Engineer: An arginine on one strand of the target, a ficolin-3-like protein from Pomacea canaliculata, marks the site for this 88-residue minibinder.

The target sequence is: MRSLPCLVSGLSAIHELTYYTHWDLRVDIVDGRGERRYAEYGYWFLYGASNNYELLMYSYSGDAGDELGPSNRKEFSTYDRDPTGCVRARHSAWWYPDDCGRAYLNSPSASGNVWGDYSNLQFSEIKVRPDYSTLGLTPPPRRMEPRR

The starting binder is: QYLSLSIAMDQNPKYGNRPDVWLVMRMVNVSDEEFEKEFKKQFKLIKKFLKVWMKLVKNPDDEKLRKKLEKLAEKIEKQSEKMEKKAQ

This is the structural model for those sequences.
């Protein structure tokens, strides 16, 4: 494996670990008032470097709002590749739509992260789980179980 | 700005003996050669973890695979703690 800048190495690593199927995405946040909320997407897929780490996600559920919807099918923007100007404007690398959207969770501190109307987050976490149905196993029940 | 990787593993009765496994992505505020070295170690551990996990998913009653998976999860957690301290 060739050594890359850390941010790009992270996405390359995630792609290598996940490219063979699609996954479930879960986002957990705690807003500035301490209220816990979540978003789940029953389909998540990340393309590799040759597609500028384009992101796919579908099948939203949860109580945080579908704020990643605008990032669907968008490429990952960085400081050195910022075609929309959103990285420079928001100070965070992310999958920005043309209008910079309503969510980005790539700040070094949670308070710099934004999810819809929730800013000054106390906590945020992004995680993915393999879809057991695509692995040829008995399909799991529909997801409505929040992760802790 | 970097993304760090970790694994969360849990028991979920809906999946029987198959563990509920999550790849967790965390932001870190470190950019140097020492962090990249530790990230490569974490990446290797996670790759091995997922290979063992996929075998266990197909053979959920295999106690040797389950113990190997738990041992790898412990190594990943320790490596994550090391990387988080360096990211402060």
């Amino acid at each position: 494996m060739r050594s890359l800048p850390c941010l790009v190495s992270g996405l390359s690593a995630i792609h290598e670990l996940t490219y063979y199927t699609h996954w479930d995405l879960r986002v957990d946040i705690v807003d500035g008032r301490g209220e816990r909320r979540y978003a789940e997407y029953g389909y998540w897929f990340l393309y590799g470097a040759s597609n500028n780490y384009e992101l796919l996600m579908y099948s939203y559920s949860g109580d945080a709002g579908d704020e990643l919807g605008p990032s669907n099918r968008k490429e990952f923007s960085t400081y050195d590749r910022d075609p929309t100007g959103c990285v420079r404007a928001r100070h965070s690398a992310w999958w920005y739509p043309d209008d910079c959207g309503r969510a980005y969770l790539n700040s070094p501190s949670a308070s710099g992260n934004v999810w819809g109307d929730y800013s000054n987050l106390q906590f945020s976490e992004i995680k993915v789980r393999p879809d057991y149905s695509t692995l040829g196993l008995t399909p799991p029940p529909r997801r409505m179980e929040p992760r802790r | 700005q970097y993304l760090s990787l970790s694994i969360a593993m849990d028991q979920n009765p809906k999946y029987g003996n198959r563990p509920d496994v999550w790849l967790v992505m965390r932001m870190v505020n470190v950019s140097d050669e020492e962090f990249e070295k530790e990230f490569k170690k974490q990446f290797k551990l996670i790759k091995k973890f997922l290979k063992v996990w996929m075998k266990l998913v197909k053979n959920p009653d295999d106690e040797k695979l389950r113990k190997k998976l738990e041992k790898l999860a412990e190594k990943i957690e320790k490596q994550s703690e090391k990387m988080e301290k360096k990211a402060q």

Analyst: That is the target's Arg129. All the structures here are computed, and every binding outcome is judged from them rather than measured. Each step is compared with the incumbent, the best design so far. Swapped residues are the binder's, and their partners are the target's.

Engineer: Take Q1E+L23V+N29Q. Gln1 hydrogen-bonds to the Asn106 backbone, strand residue Leu23 meets Leu17 and Val128, and Asn29 rests on Pro108. Is the target held more firmly?

Analyst: No, less firmly, by prediction. Val23 keeps the backbone bond to Val128, but Glu1 has no steady partner and Gln29 leaves Pro108. Losing both loop contacts may explain why the binder shifts.

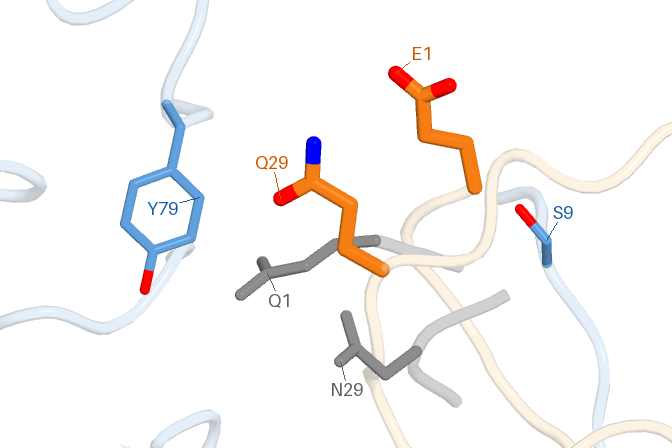
Q1E and N29Q near target Ser9 and Tyr79, with the old binder laid onto the new pose, old side chains gray, new ones orange and target residues blue. Dashes in these pictures mark polar contacts in a single prediction; a bond that most other predictions lack is treated as absent in the text.

Engineer: Tyr2 touches Cys6, while on the binder's first helix Phe39 covers Gly10 and Ala13, and Trp53 covers Pro130, Tyr132 and Leu135. Your verdict on Y2V+F39Q+W53A?

Analyst: Unfavourable; predicted binding goes down. Val2 and Gln39 lose hold, and Ala53 only grazes Tyr132. Removing three aromatic rings probably uncovers too much nonpolar surface.

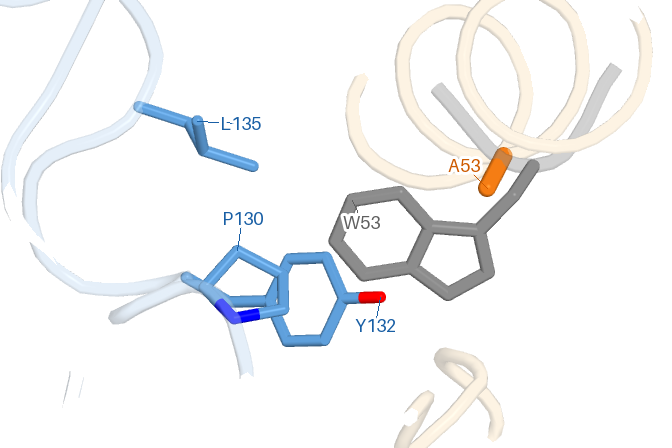
W53A with target Pro130, Tyr132 and Leu135.

Engineer: On the first strand, Leu3 touches Gly10, Leu11 and Ile14, and Leu5 touches Ile14. Phe35 has no steady partner. Is L3F+L5Y+F35D the better binder?

Analyst: No, predicted worse. Phe3 reaches Phe76 and Trp95 and Tyr5 adds Ala13, yet binder Phe39 loses Ala13. The added bulk may disturb neighbouring packing.

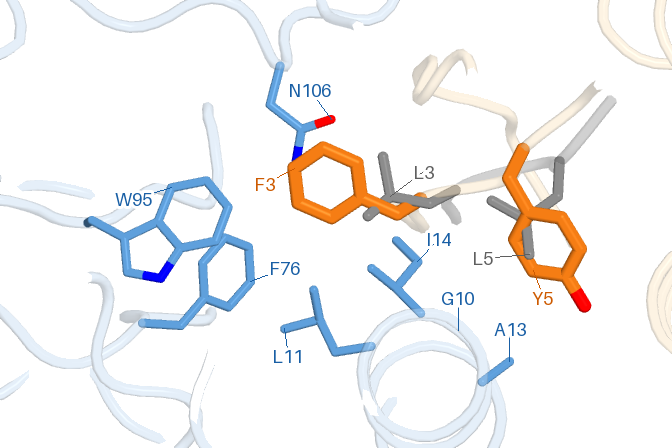
L3F and L5Y with target Ala13, Ile14, Phe76 and Trp95.

Engineer: Q1E+L5F+E36K changes the Asn106 and Ile14 partners, plus Glu36, which brushes Cys6. Tighter, looser or the same?

Analyst: Looser, as modelled. Glu1 bonds to Asn106 and Phe5 adds Leu17, but binder Phe39 leaves Gly10. A ring at position 5 may again crowd the target helix.

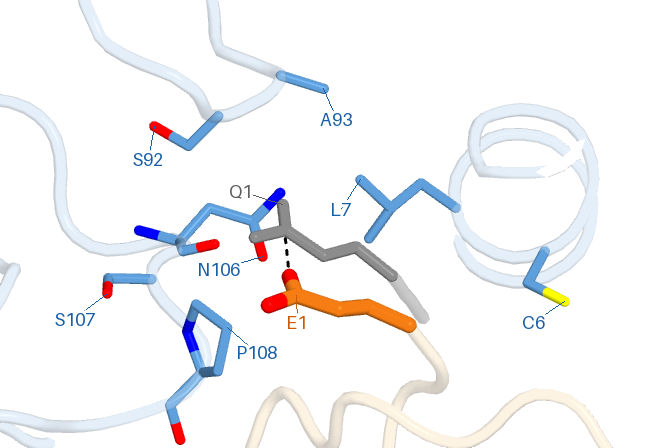
Q1E near target Asn106, Ser107 and Pro108.

Engineer: Does L3N+R18K+F35W bind more firmly? Leu3 lies against the target helix, loop residue Arg18 touches Leu137, and Phe35 has no steady contact.

Analyst: No, about as firmly in the prediction. Asn3 lets go, Lys18 meets Tyr132, and Trp35 finds no partner. Leu3's packing seems dispensable, unless the other swaps compensate.

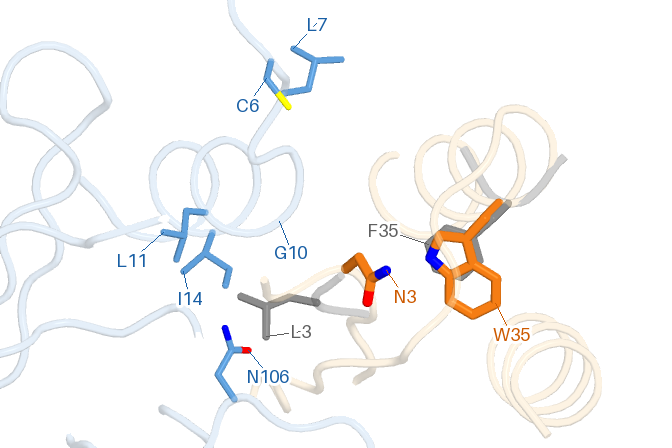
L3N and F35W with target Gly10, Leu11 and Ile14.

Engineer: Met27, on the second strand, touches Asn106. Ser31 is free, and helical Phe43 covers Ala13, Glu16 and Leu17. How do you judge M27P+S31D+F43V?

Analyst: Favourable; predicted binding goes up, and this becomes the incumbent. Pro27 lies along Asn106, Ser107 and Pro108, Asp31 hydrogen-bonds to the backbone of Arg2 and Ser3, and Val43 keeps Ala13 and Leu17. A rigid proline, new polar bonds or a snugger helix could each contribute.

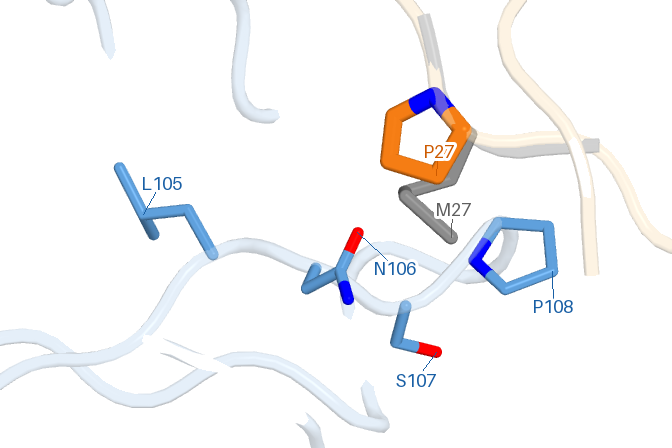
M27P with target Asn106, Ser107 and Pro108.

Engineer: Does L5F+P19L+V28A improve on that? Leu5 touches Ile14, Pro19's backbone bonds to Tyr132, and Val28 skims Pro108.

Analyst: No, predicted far worse. Leu19 keeps its bond, Ala28 loses touch, and Phe5 spreads over Ala13, Ile14 and Leu17. Binder Gln1 and Leu3 each lose a contact, so the ring may displace the first strand.

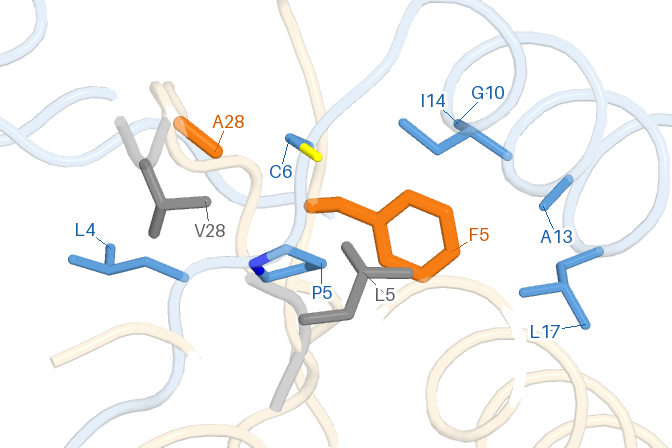
L5F and V28A with target Ala13, Ile14 and Leu17.

Engineer: Leu3 now touches Gly10 and Ile14, Pro27 lines the Asn106 loop, and Asn29 meets Pro108. Tighter, looser or the same for L3F+P27G+N29H?

Analyst: About the same, as computed. Phe3 again reaches Phe76 and Trp95, His29 keeps Pro108, and Gly27 hardly meets the loop. Gains and losses may cancel.

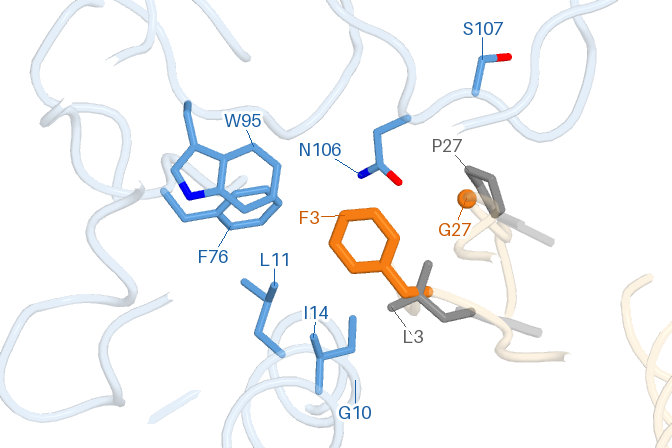
L3F and P27G with target Phe76, Trp95 and Asn106.

Engineer: Is the hold firmer with Q1N+L5F+L23I? Those positions contact Asn106, Ile14 and Val128, respectively.

Analyst: No, it is predicted to be much weaker. Asn1 loses Asn106, while Phe5 stays on Ile14. Ile23 keeps its backbone bond, but packs against Leu17 and Trp23 instead of Val128. The changed shapes may fit poorly between the target's helix and strand.

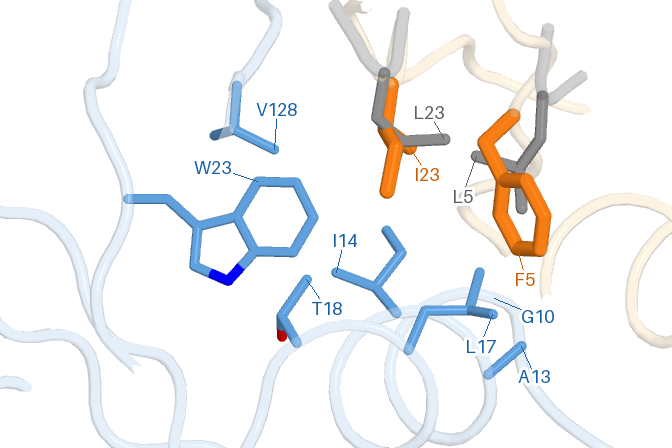
L23I and L5F with target Ile14, Leu17, Trp23 and Val128.

Engineer: What about Q1N+L23Y+V43N, which alters the Asn106 and Val128 partners and the valine on Ala13 and Leu17?

Analyst: Strongly unfavourable in the prediction. The binder shifts, with Asn1 bonding to Tyr79 and Asn106, and Tyr23 meeting Ile14, Leu17 and Trp23. Asn43 abandons its nonpolar patch to bond with Ser9, probably a poor trade.

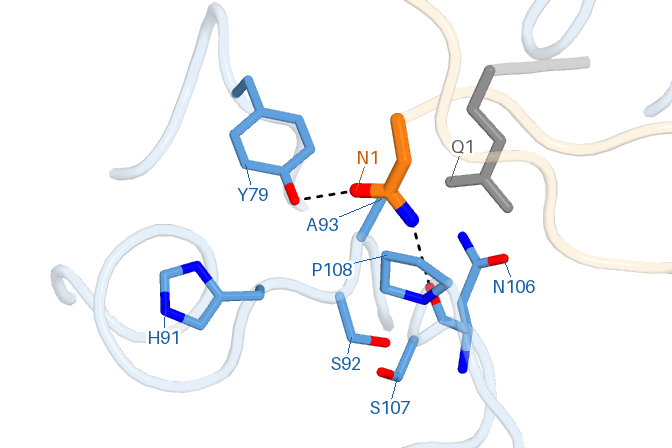
Q1N with target Tyr79 and Asn106.

Engineer: Loop residue Tyr15 bonds to Arg129 and touches Tyr132, while Gln1 and Leu5 hold Asn106 and Ile14. Is Q1E+L5M+Y15W better?

Analyst: No, predicted worse. Glu1 adds backbone bonds to Ser3 and Leu7, but Met5 exchanges Ile14 for Leu17. Trp15 keeps only Tyr132, plausibly because it lacks tyrosine's hydroxyl.

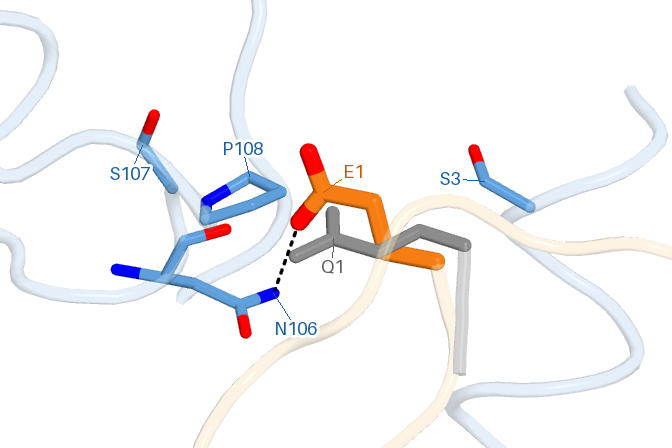
Q1E with target Ser3 and Asn106.

Engineer: Asp20 and Glu33 form salt bridges with Arg129 and Arg2, and helical Leu50 rests on Leu17 and Trp23. Your call on D20I+E33N+L50N?

Analyst: Much looser, as modelled. Both bridges vanish, and Asn50 merely brushes Tyr20. The chemistry looks mismatched, with a greasy side chain facing an arginine and a polar one facing a greasy patch.

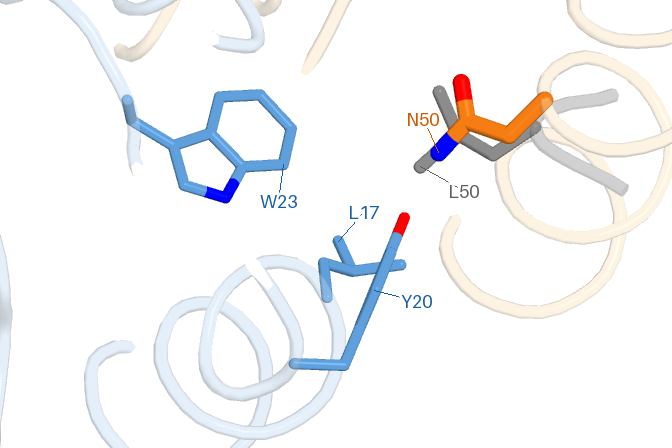
L50N with target Leu17, Tyr20 and Trp23.

Engineer: Does P19R+E33G+V43I grip more firmly? It changes the backbone partner of Tyr132, the bridge to Arg2, and the contact with Ala13 and Leu17.

Analyst: No, less firmly, by prediction. Arg19 preserves the bond, Gly33 loses the bridge, and Ile43 retains only Ala13. Either loss could matter, and glycine may also loosen the binder's helix.

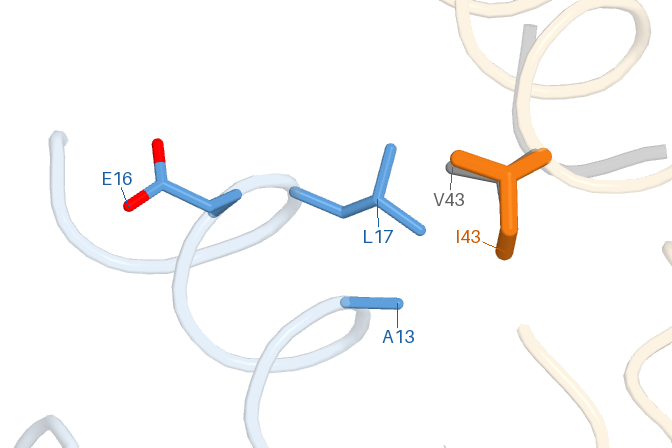
V43I with target Ala13, Glu16 and Leu17.

Engineer: Arg18 now touches Tyr132, Asp20 bridges to Arg129, and Trp53 covers Pro130 and Tyr132. Your verdict on R18V+D20Q+W53Y?

Analyst: Favourable; predicted binding rises, making this the incumbent. Val18 lets go, Gln20 hydrogen-bonds to and packs against Arg129, and Tyr53 keeps both partners. Binder Met54 gains Tyr132. A neutral polar partner seems enough for the arginine, though no single swap can take the credit.

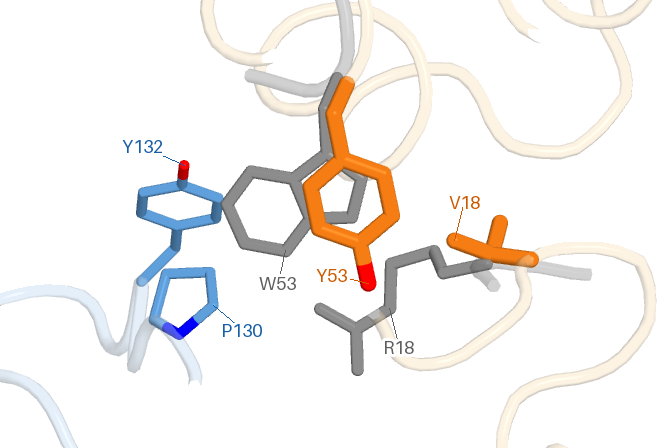
W53Y and R18V with target Pro130 and Tyr132.

Engineer: Ala8 on the first strand and Asp10 and Val30 in loops have no steady target contacts. Is A8T+D10V+V30S better?

Analyst: No, predicted far worse. The new residues find no partners either, yet the binder moves and its Met54 and Val57 lose Tyr132. Direct contacts don't explain this; the binder's own shape may suffer.

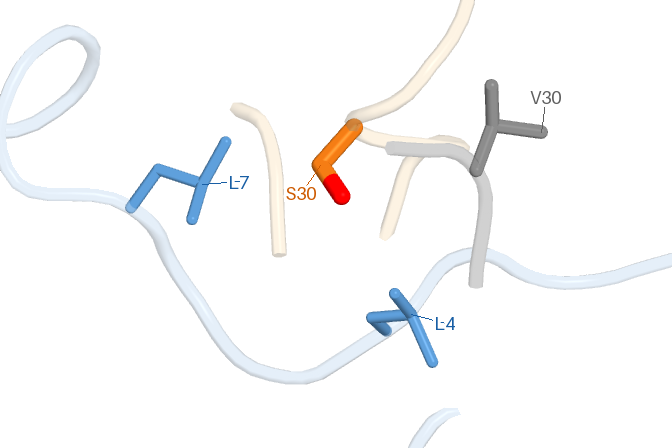
V30S near target Leu4 and Leu7.

Engineer: Asn29 touches Pro108, while Gln11 and second-helix Ala73 have no partner. Is Q11E+N29D+A73G tighter, looser or the same?

Analyst: About the same, as computed. Asp29 keeps Pro108, probably because it matches asparagine's size, and the other two stay clear.

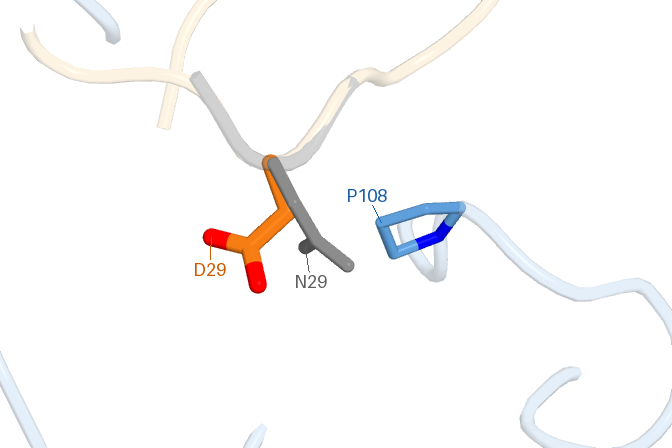
N29D with target Pro108.

Engineer: Gln1 now bonds to the backbones of Cys6 and Asn106, and Ala8 and Gln11 are free. Does Q1M+A8T+Q11E bind more firmly?

Analyst: No, just as firmly, by prediction. Met1 packs against Leu7 and Asn106, perhaps offsetting the lost bonds. Thr8 and Glu11 stay clear. Since A8T is tolerated here, D10V or V30S looks likelier to have caused the earlier drop.

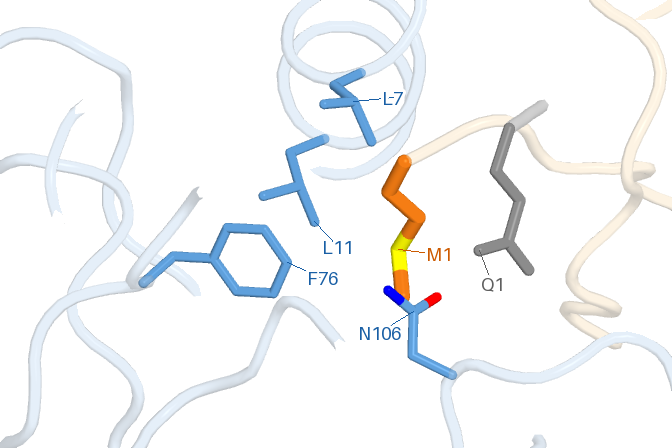
Q1M with target Leu7 and Asn106, the old binder laid onto the new pose.

Engineer: Strand residue Met25 touches Ile14, Ile126, Lys127 and Val128, and pairs with the Ile126 backbone. Gln1 holds Cys6 and Asn106, and Leu5 holds Ile14. How does Q1K+L5A+M25K fare?

Analyst: Very unfavourably; predicted binding drops sharply. The binder shifts, Lys25 leaves the strand for the Asn106 loop, and Lys1 and Ala5 make only glancing contact. A charge probably cannot settle into methionine's nonpolar site.

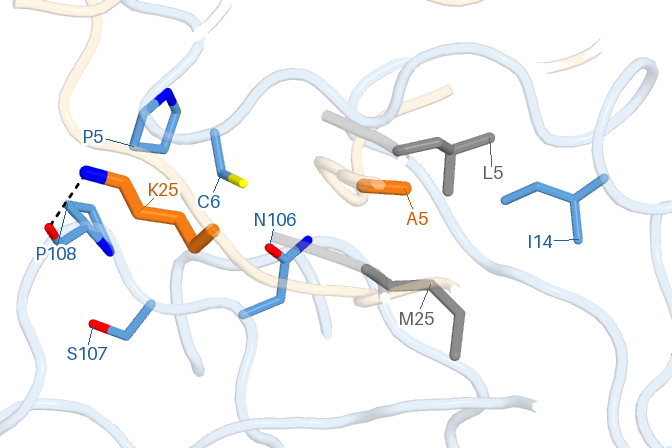
M25K and L5A with target Ile14, Asn106 and Pro108, the old binder laid onto the new pose.

Engineer: Leu23 and Met25 pair with the backbones of Val128 and Ile126, and helical Glu36 skims Ser9. Is L23P+M25E+E36P better?

Analyst: No, predicted far worse, and the binder cannot be placed reliably. Proline lacks a backbone NH, so it likely disrupts both strand pairing and the helix, while Glu25 would bring charge into a nonpolar site.

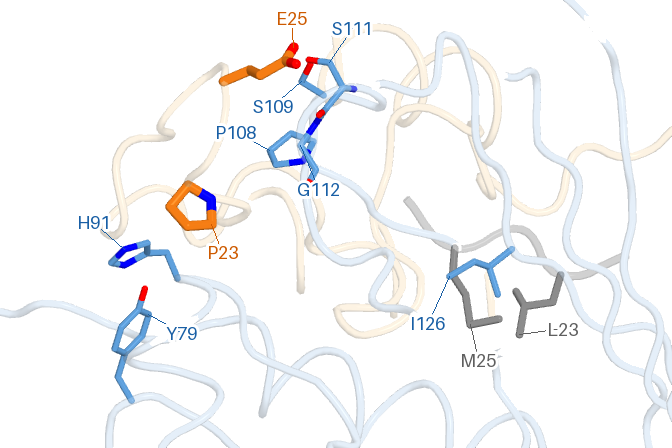
M25E and L23P with target Pro108 and Ile126, the variant laid onto the earlier design's pose.

Engineer: Which design comes out on top?

Analyst: The one carrying M27P+S31D+F43V and R18V+D20Q+W53Y. It is predicted to bind far better than the start, with a confidently modelled interface.

Its sequence is: QYLSLSIAMDQNPKYGNVPQVWLVMRPVNVDDEEFEKEFKKQVKLIKKFLKVYMKLVKNPDDEKLRKKLEKLAEKIEKQSEKMEKKAQ

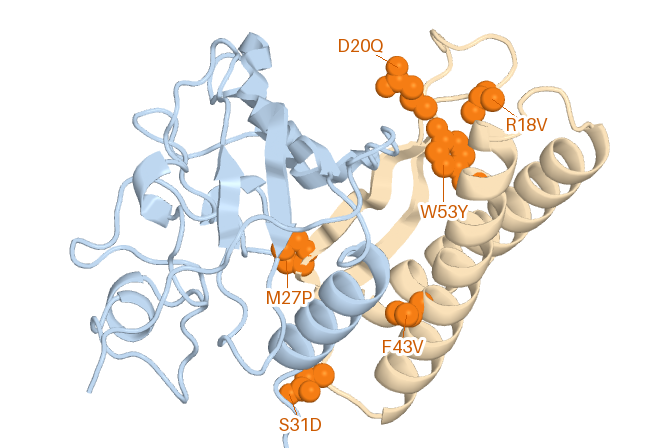
The final complex, target pale blue and binder pale orange, with side chains that differ from the start as orange spheres.

Engineer: So what does this target want?

Analyst: The predictions favour a binder strand paired with the target's Ile126 and Val128 through Met25 and Leu23, with binder Trp22 lying over Lys127 and Arg129. They favour polar partners for the target's charges: Gln20 for Arg129, Arg26 for Glu125 and Lys47 for Glu16.

The target helix around Ala13, Ile14 and Leu17 suits nonpolar side chains, namely the binder's Leu5, Phe39, Val43, Ile46 and Leu50. Target Pro130 and Tyr132 suit an aromatic at binder position 53, and the Asn106 loop accommodates proline at 27. Binder positions 3, 11 and 29 allow some variation.

Because swaps come in groups, individual blame is uncertain. Still, the predictions argue against replacing binder Leu5 or Leu23, putting charge at 25, putting polar residues at 39, 43 or 50, or assuming that loops without target contacts are free to change.